The surface this antibody covers on Cullin-associated NEDD8-dissociated protein 1 is built from helices and adjoining loops. It combines aliphatic side chains, a stretch rich in charged residues and an aromatic cluster at the end of the modelled chain.

Target sequence: MASVSYQIANLLEKMTSTDKDFRFMATNDLMSELQKDNIKLDDDSERKVVKMLLKLLEDKNGEVQNLAVKWYTYI

Starting antibody Fv: VH: EVQLVESGGGLVQPGGSLRLSCAASGFTVRDYPIHWVRQAPGKGLEWVGLIMAVIGNIIYDPKFQDRATISADNSKNTAYLQMNSLRAEDTAVYYCARISLFGLGYWGQGTLVTVSS VL: DIQMTQSPSSLSASVGDRVTITCRASRDISKYLNWYQQKPGKAPKVLIYYASKLQEGVPSRFSGSGSGTDYTLTISSLQPEDFATYYCLQIYSAPPTFGQGTKVEIK

Computed backbone of the complex, before any changes:
Amino acid sequence: MASVSYQIANLLEKMTSTDKDFRFMATNDLMSELQKDNIKLDDDSERKVVKMLLKLLEDKNGEVQNLAVKWYTYI
Amino acid sequence: EVQLVESGGGLVQPGGSLRLSCAASGFTVRDYPIHWVRQAPGKGLEWVGLIMAVIGNIIYDPKFQDRATISADNSKNTAYLQMNSLRAEDTAVYYCARISLFGLGYWGQGTLVTVSS
Amino acid sequence: DIQMTQSPSSLSASVGDRVTITCRASRDISKYLNWYQQKPGKAPKVLIYYASKLQEGVPSRFSGSGSGTDYTLTISSLQPEDFATYYCLQIYSAPPTFGQGTKVEIK
């Protein structure tokens, strides 16, 4: 059974993939996960999410970059 | 521990200007959207604007866009709200905040601006 | 701009009462709504984020619900410390806008 921190860490790792489609899907999956009723970020997890979104704001793929900008405004 | 501390409030004359500071600790101002919200005495909360310093994006409520300037100084870990052409109706407590849809929110204690002749 | 209409503007209630406060958006805001509590002389404190998620440290007697344009904050059994003013905030589109507030007073 995976904890919330573990689930978040797994998605963050996928957001570092060399495959742009994997980065896009992982970013979307993270945001969907954060919308679930039983998921609450603690301060450490929030910092990690923000750091990854900051990295993706400079992503070479425009779709990944735009997705990161969208979610960054709400974090 | 995350904290936001506003300062720079005080008494100012109509037509004047002042710059409010939002000093952050426990996080880097560059990395999070910083919002400014105000509240006139006995009135409700009113959103003023935000800055996303990392991408240089600044958004204002149109009511303030001609008189407000939001900025950040990353070396001081501080965000700023400059208000110009102040009027009596600008008398309010001004807060800075992290406002989040998916995470923890934080508000400063506020700083009072009084616009009075 | 999205207008947020909060009802009622004020109410009087007794300890133990169930209290319901509503916010209606002028168009769909997709649950992009937070609820705040504010006591006199203090900064607002987030109670509920994303329409229904309880912020850490907030008592379980507080709950949020709604979708689309209609959102509700419920206090299941009012306590003495709950006498305050409550605000909703939409962050769906810029500019974010607050409801006008609901003052909950002791009867």
């Amino acid at each position: 059974m995976a904890s919330v921190s573990y689930q978040i860490a797994n998605l963050l790792e996928k957001m570092t993939s060399t495959d742009k489609d994997f980065r896009f899907m992982a970013t979307n999956d993270l945001m969907s996960e954060l919308q679930k009723d039983n998921i609450k970020l603690d301060d450490d997890s929030e910092r990690k999410v923000v750091k990854m979104l900051l990295k993706l704001l400079e992503d070479k793929n425009g779709e990944v970059q735009n997705l990161a900008v969208k979610w960054y405004t709400y974090i | 521990e995350v904290q936001l501390v506003e300062s720079g409030g005080g008494l100012v004359q109509p037509g004047g200007s002042l710059r409010l500071s939002c000093a952050a600790s426990g996080f880097t101002v560059r990395d999070y959207p910083i919002h400014w919200v105000r509240q006139a005495p006995g009135k409700g909360l009113e959103w003023v604007g935000l800055i996303m310093a990392v991408i240089g994006n600044i958004i204002y409520d149109p009511k303030f866009q001609d008189r407000a300037t939001i900025s950040a100084d990353n070396s001081k870990n501080t965000a700023y709200l400059q208000m110009n052409s102040l009027r009596a109706e600008d008398t309010a407590v001004y807060y800075c905040a992290r406002i989040s849809l998916f995470g923890l929110g934080y508000w400063g204690q506020g700083t009072l601006v009084t616009v009075s002749s | 701009d999205i207008q947020m209409t909060q009802s009622p503007s004020s109410l009087s209630a007794s300890v133990g009462d169930r209290v319901t406060i509503t916010c209606r958006a002028s168009r769909d805001i997709s649950k992009y709504l937070n609820w705040y509590q504010q006591k006199p002389g203090k900064a607002p404190k987030v109670l509920i984020y994303y329409a229904s998620k309880l912020q850490e440290g907030v008592p379980s007697r507080f709950s949020g619900s709604g979708s689309g344009t209609d959102y509700t904050l419920t206090i299941s059994s009012l306590q003495p410390e709950d006498f305050a003013t409550y605000y909703c905030l939409q962050i769906y589109s810029a500019p974010p806008t607050f409801g006008q507030g609901t003052k909950v007073e002791i009867k």

Every effect described here rests on a computed assessment of a predicted structure, so neither structures nor outcomes are measured. Numbering is sequential along each chain, and residues without a heavy-chain or light-chain label belong to the target.

What happens when heavy-chain L101F is paired with light-chain S52T? The leucine rests against Tyr74 and shares a backbone hydrogen bond with it, while the serine grazes Asp37. Predicted binding is reduced. The phenylalanine adds contact with Trp71 and the threonine hydrogen-bonds to Asp37, but heavy-chain Phe102 loses Trp71 and Tyr74, suggesting that the adjacent rings compete.

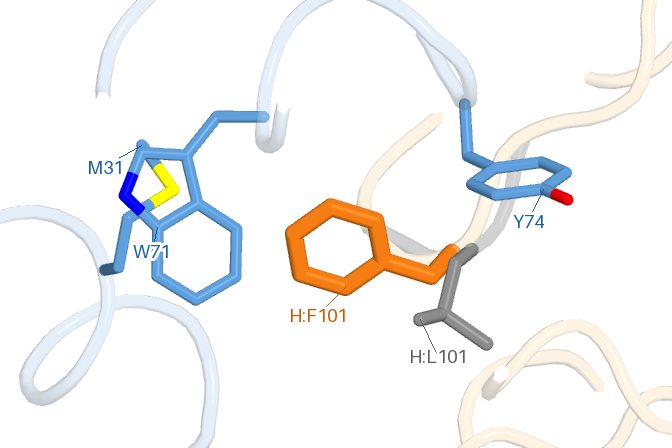
Heavy-chain L101F, with the old side chain gray, the new one orange, and target Met31, Trp71 and Tyr74 blue. Only one of the repeated predictions is pictured each time, with dashes for its possible hydrogen bonds; the text goes by what most predictions agree on, which may be fewer bonds.

How does heavy-chain L101I fare in the same spot against Tyr74? It is predicted to be neutral and is not kept. Isoleucine preserves both the packing and the backbone bond, which probably explains the tie.

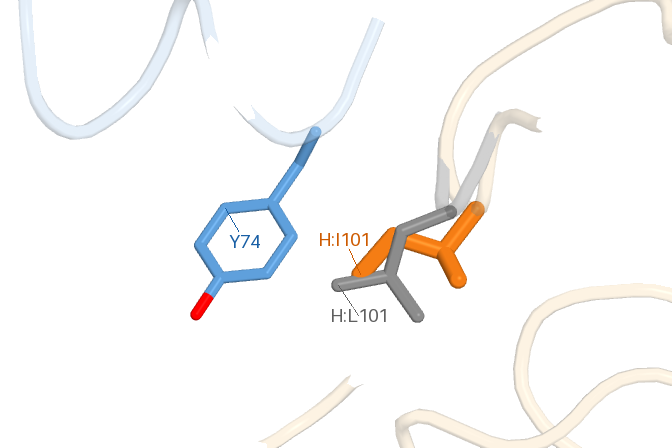
Heavy-chain L101I beside target Tyr74.

Does heavy-chain N57R matter, given that the asparagine has no lasting contact with the target? The design is a better predicted binder and becomes the best so far. Arginine only brushes Val69, and heavy-chain Ser100 gains a hydrogen bond to the Tyr74 backbone. That bond also appears in the previous, neutral design, so the contacts leave the gain unexplained.

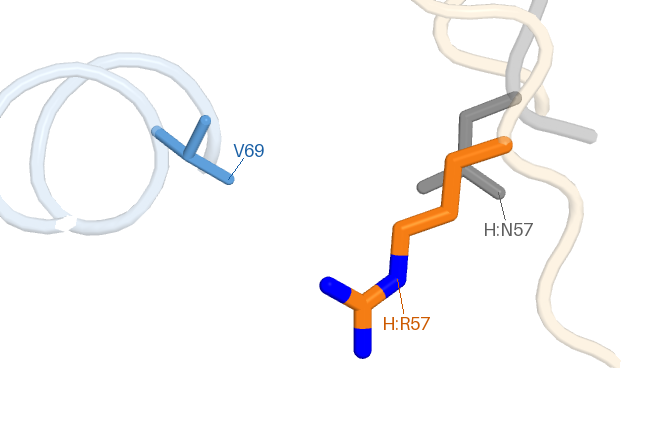
Heavy-chain N57R beside target Val69.

What about heavy-chain Y32F with light-chain Y49T? The first tyrosine hydrogen-bonds to Glu46, lies against Glu46, Val50 and Ile75, and bonds through its backbone to Tyr72; the second skims Lys40. The pair is predicted to be very damaging. Phenylalanine retains only Val50 and Tyr72, and threonine has no stable contact. Either loss could be responsible.

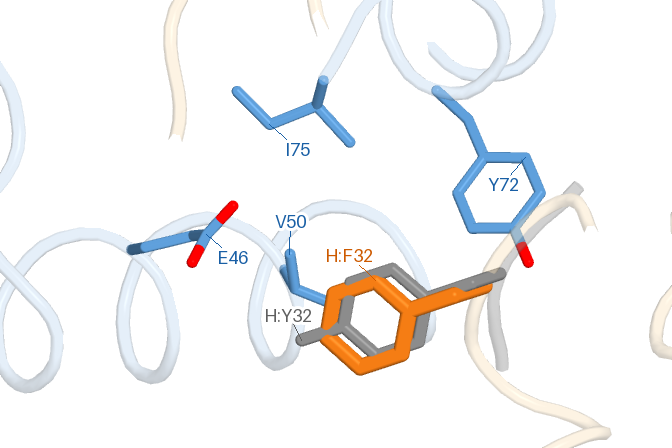
Heavy-chain Y32F among target Glu46, Val50, Tyr72 and Ile75.

And if heavy-chain Y32R puts a positive charge where that tyrosine meets Glu46? This is a poorer predicted binder. Arginine forms a salt bridge with Glu46 but gives up Ile75, so charge pairing apparently cannot replace the fit of tyrosine.

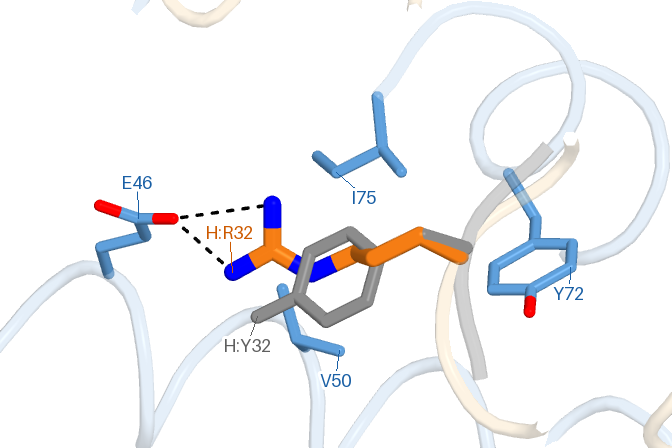
Heavy-chain Y32R among target Glu46, Val50, Tyr72 and Ile75.

What follows from heavy-chain I99L and L104R together? The isoleucine lightly touches Tyr74 and Ile75, and the outgoing leucine lies against Glu46. Predicted binding is improved, and both edits are carried forward. Heavy-chain Leu99 has no stable contact, while the arginine forms a salt bridge with Asp43 and bonds through its backbone to Glu46. A cation plausibly suits this acidic patch, though neither edit is tested alone.

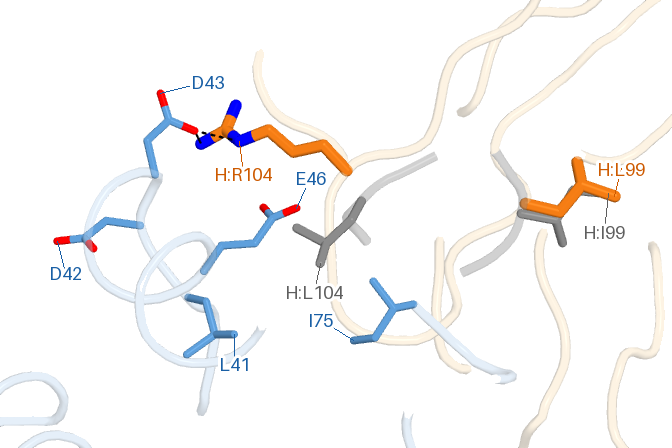
Heavy-chain L104R and I99L with target Leu41, Asp42, Asp43, Glu46 and Ile75.

How does the interface respond to heavy-chain F102S with light-chain Y49H? The phenylalanine nestles among Leu34, Gln35, Trp71 and Tyr74, and the tyrosine grazes Lys40. Predicted binding is sharply reduced. Serine just reaches Tyr74 and Ile75, and histidine makes no lasting contact. Emptying a largely hydrophobic pocket is probably costly, but the light-chain edit may contribute too.

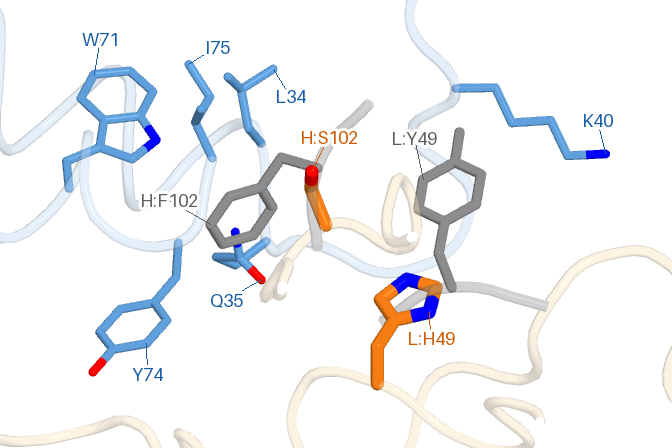
Heavy-chain F102S and light-chain Y49H with target Leu34, Gln35, Lys40, Trp71, Tyr74 and Ile75.

What does light-chain E56N do, replacing a glutamate close to the similarly charged Asp43? Predicted binding is unchanged, so the edit is left behind. Asparagine removes the like-charge pairing and hydrogen-bonds to Lys40, but such bonds may earn little where water competes for them.

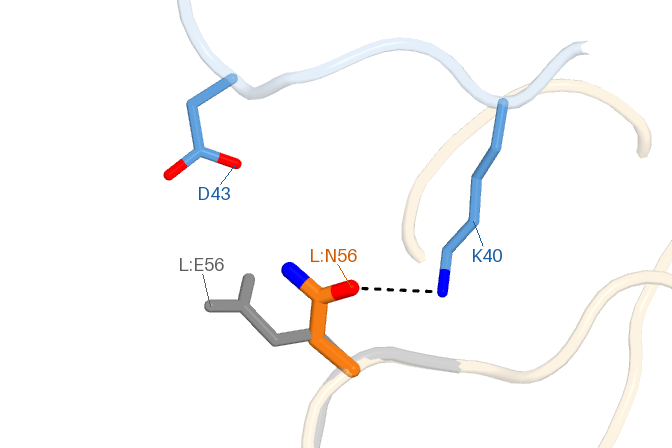
Light-chain E56N near target Lys40 and Asp43.

Does heavy-chain M52L make a difference where methionine lies across Tyr72 and Thr73? It is predicted to be strongly deleterious. Leucine keeps only Tyr72, while heavy-chain Val54 and heavy-chain Ile55 lose Leu57 and Val69, respectively. The flexible, unbranched methionine seems to fit where a branched side chain disturbs the loop.

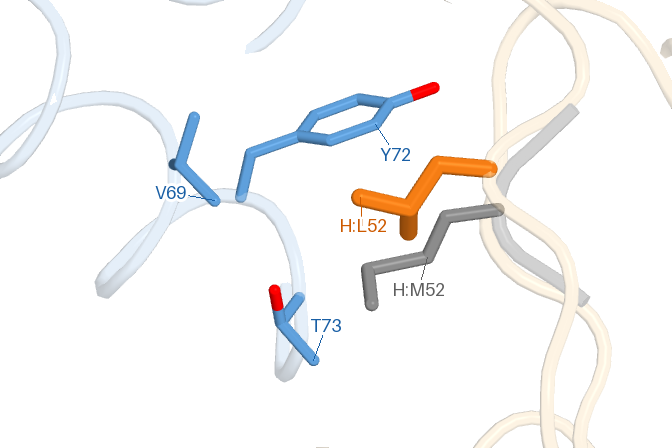
Heavy-chain M52L with target Val69, Tyr72 and Thr73.

What comes of heavy-chain P33A with light-chain Y92Q? The proline contacts Tyr72, Thr73 and Ile75, and the tyrosine's backbone bonds to Tyr74. The result is a far poorer predicted binder. The antibody cannot be placed reliably on the target, so blaming the loss of proline's packing and rigidity is only a guess.

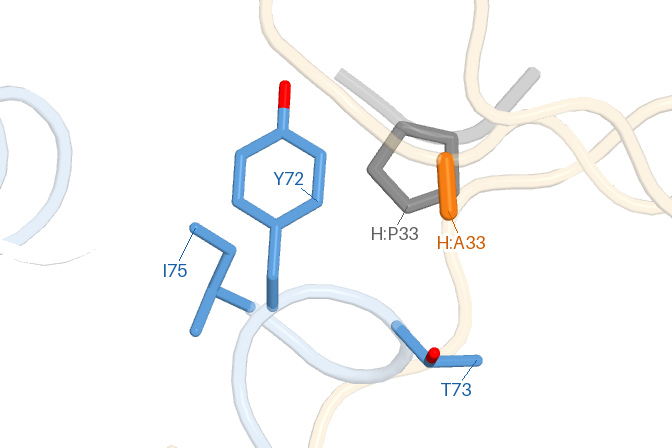
Heavy-chain P33A with target Tyr72, Thr73 and Ile75.

How about heavy-chain I55P with light-chain L54F? The isoleucine touches Leu57 and Val69, and the leucine's backbone bonds to Lys40. Together they are predicted to be highly damaging. Proline retains only Leu57, the Lys40 bond disappears, and heavy-chain Val54 loses Leu57 and Tyr72. Proline may distort its loop, although the two effects cannot be separated.

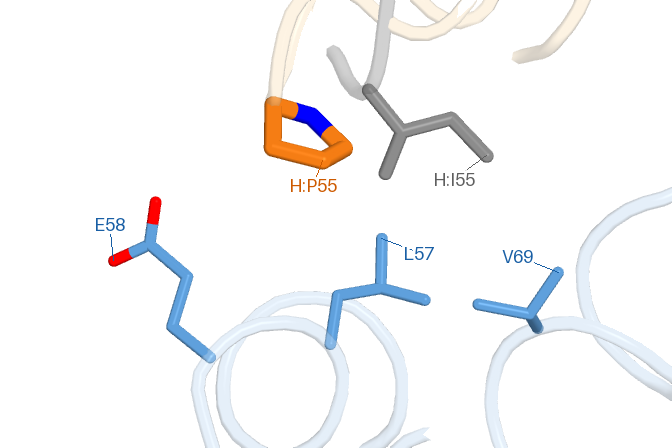
Heavy-chain I55P near target Leu57, Glu58 and Val69.

What if heavy-chain D31W enlarges the residue that leans on Leu54 and bonds through its backbone to Tyr72? Predicted binding is greatly reduced. Tryptophan keeps both contacts, but heavy-chain Tyr32 loses its backbone bond to Tyr72, and some packing against Leu57 and Val69 disappears. The bulky ring probably displaces its neighbours.

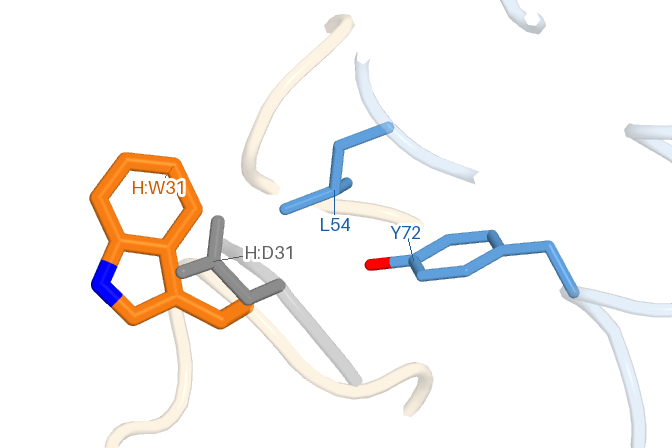
Heavy-chain D31W with target Leu54 and Tyr72.

Where does heavy-chain D31N lead when joined by heavy-chain R98Y? The aspartate meets Leu54 and Tyr72, and the arginine forms a salt bridge with Glu46. This design is a much poorer predicted binder. Asparagine preserves the aspartate's contacts, whereas tyrosine trades Glu46 for packing and a hydrogen bond at Ile75. The lost salt bridge is a likely but unproven cause.

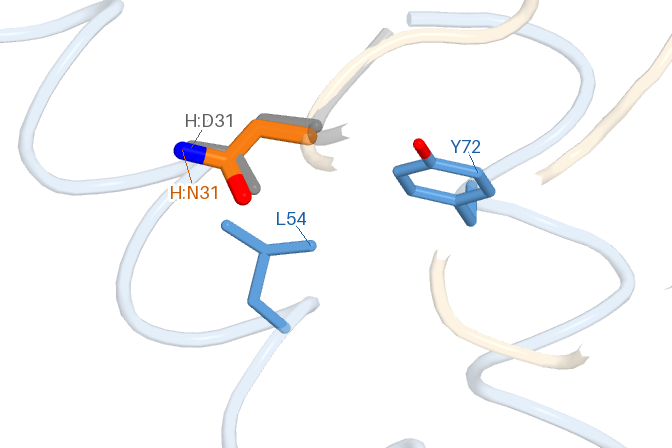
Heavy-chain D31N with target Leu54 and Tyr72.

How does heavy-chain R104K compare, at the arginine that engages Asp43 and Glu46? It is predicted to be tolerated, without displacing the best design so far. Lysine makes the same salt bridge and backbone bond, suggesting that either positive side chain serves.

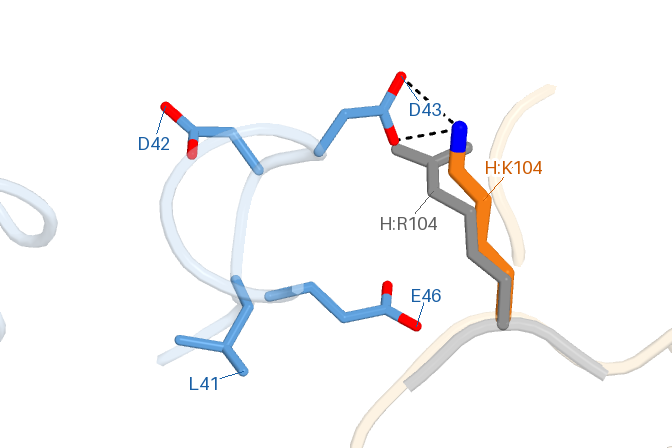
Heavy-chain R104K with target Leu41, Asp42, Asp43 and Glu46.

What do heavy-chain G105D and light-chain Y92L bring? The glycine has no stable target contact, and the tyrosine's backbone bonds to Tyr74. The pair is predicted to be advantageous and is kept. Aspartate also stays off the target, and leucine merely grazes Tyr74. Elsewhere some packing is lost, but heavy-chain Tyr32 regains its bond to Glu46 and heavy-chain His35 bonds to the Thr73 backbone. Both bonds also occur in poorer designs, so the reason remains unclear.

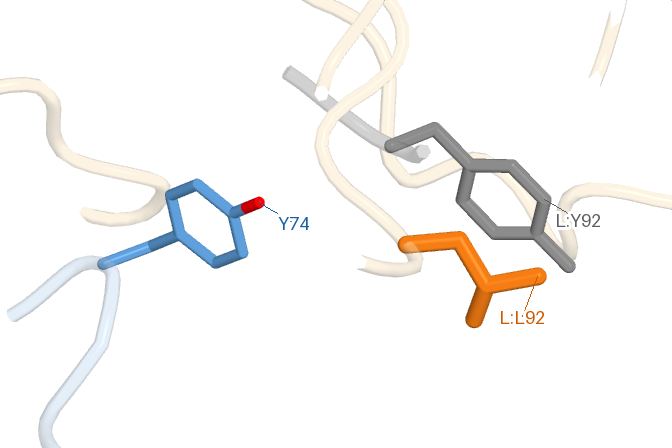
Light-chain Y92L beside target Tyr74.

What is the effect of removing hydroxyls through light-chain Y50F and S93A? The tyrosine rests on Gln35, and the serine's backbone bonds to Tyr74. Predicted binding is essentially unchanged, and neither edit is retained. Phenylalanine still covers Gln35 and alanine remains just in touch with Tyr74, so both hydroxyls appear dispensable.

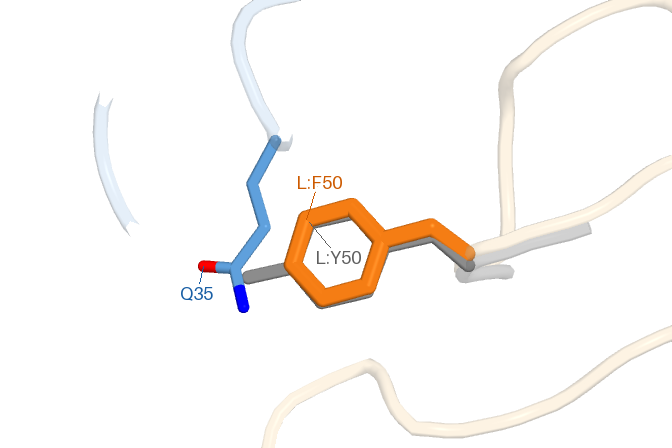
Light-chain Y50F beside target Gln35.

How does heavy-chain R98Y behave alongside light-chain I91G? The arginine pairs with Glu46, and the isoleucine presses against Tyr74. The combination is predicted to be severely deleterious. No dependable arrangement of the complex emerges; the missing charge, the missing packing or both might account for this.

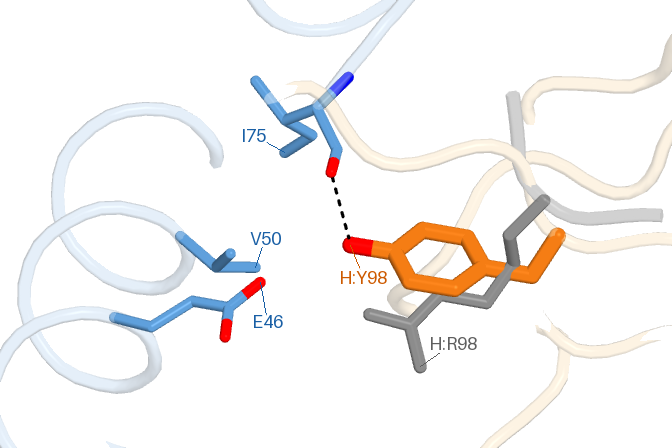
Heavy-chain R98Y with target Glu46, Val50 and Ile75.

What does light-chain Y49V do alone, at a framework tyrosine that skims Ile39 and Lys40? Predicted binding is markedly reduced. Valine has no lasting contact, and heavy-chain Phe102 and heavy-chain Arg104 both lose their packing against Leu41. The tyrosine may brace their loop, which would also fit the poor results of the designs carrying threonine or histidine here.

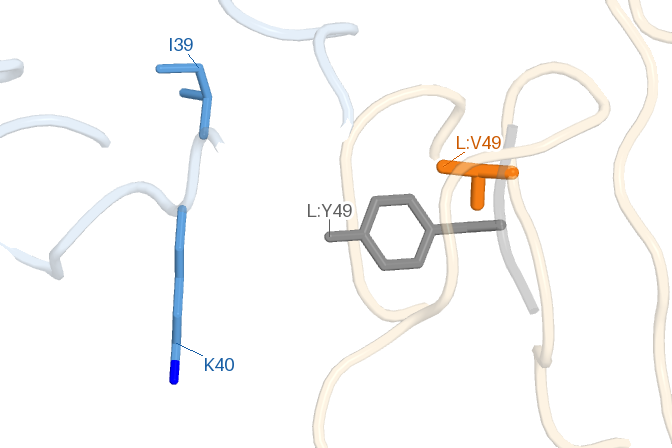
Light-chain Y49V near target Ile39 and Lys40.

The best design overall carries heavy-chain N57R, I99L, L104R and G105D with light-chain Y92L. It is a far better predicted binder than the start, and its interface is modelled with confidence.

Final sequence: VH: EVQLVESGGGLVQPGGSLRLSCAASGFTVRDYPIHWVRQAPGKGLEWVGLIMAVIGRIIYDPKFQDRATISADNSKNTAYLQMNSLRAEDTAVYYCARLSLFGRDYWGQGTLVTVSS VL: DIQMTQSPSSLSASVGDRVTITCRASRDISKYLNWYQQKPGKAPKVLIYYASKLQEGVPSRFSGSGSGTDYTLTISSLQPEDFATYYCLQILSAPPTFGQGTKVEIK

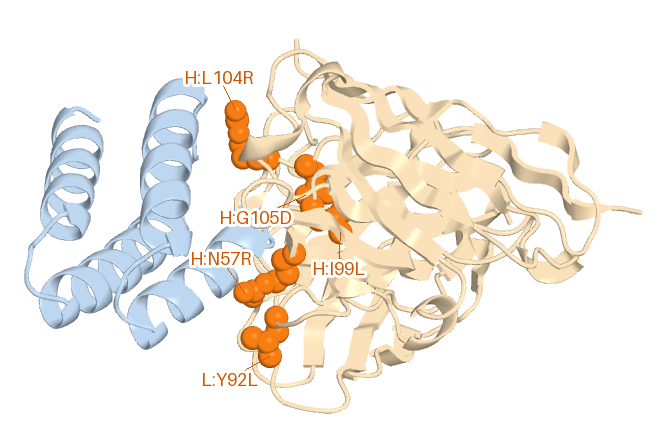
The whole final complex, with the target pale blue, the binder pale orange and side chains that differ from the start as orange spheres.

For this target, the predictions favor close hydrophobic packing around the stretch from Trp71 to Ile75. Heavy-chain Phe102 supplies a ring among Met31, Leu34, Leu41, Trp71 and Ile75, while heavy-chain Pro33 and the flexible heavy-chain Met52 cover Tyr72 and Thr73. Tyr74 meets light-chain Ile91 and the backbone of heavy-chain position 101, where leucine or isoleucine serves.

At Asp43 and Glu46, they favor positive charge, with arginine at heavy-chain position 98 and arginine or lysine at 104, but tyrosine at heavy-chain position 32. They also prefer heavy-chain Arg57 and light-chain Tyr49, despite their modest direct contact.

The clearest things to avoid are tryptophan at heavy-chain position 31, arginine at 32, leucine at 52 and valine at light-chain position 49. Paired edits also caution, less directly, against shrinking heavy-chain Phe102, replacing heavy-chain Pro33 or heavy-chain Arg98, and placing phenylalanine at heavy-chain position 101 or proline at 55.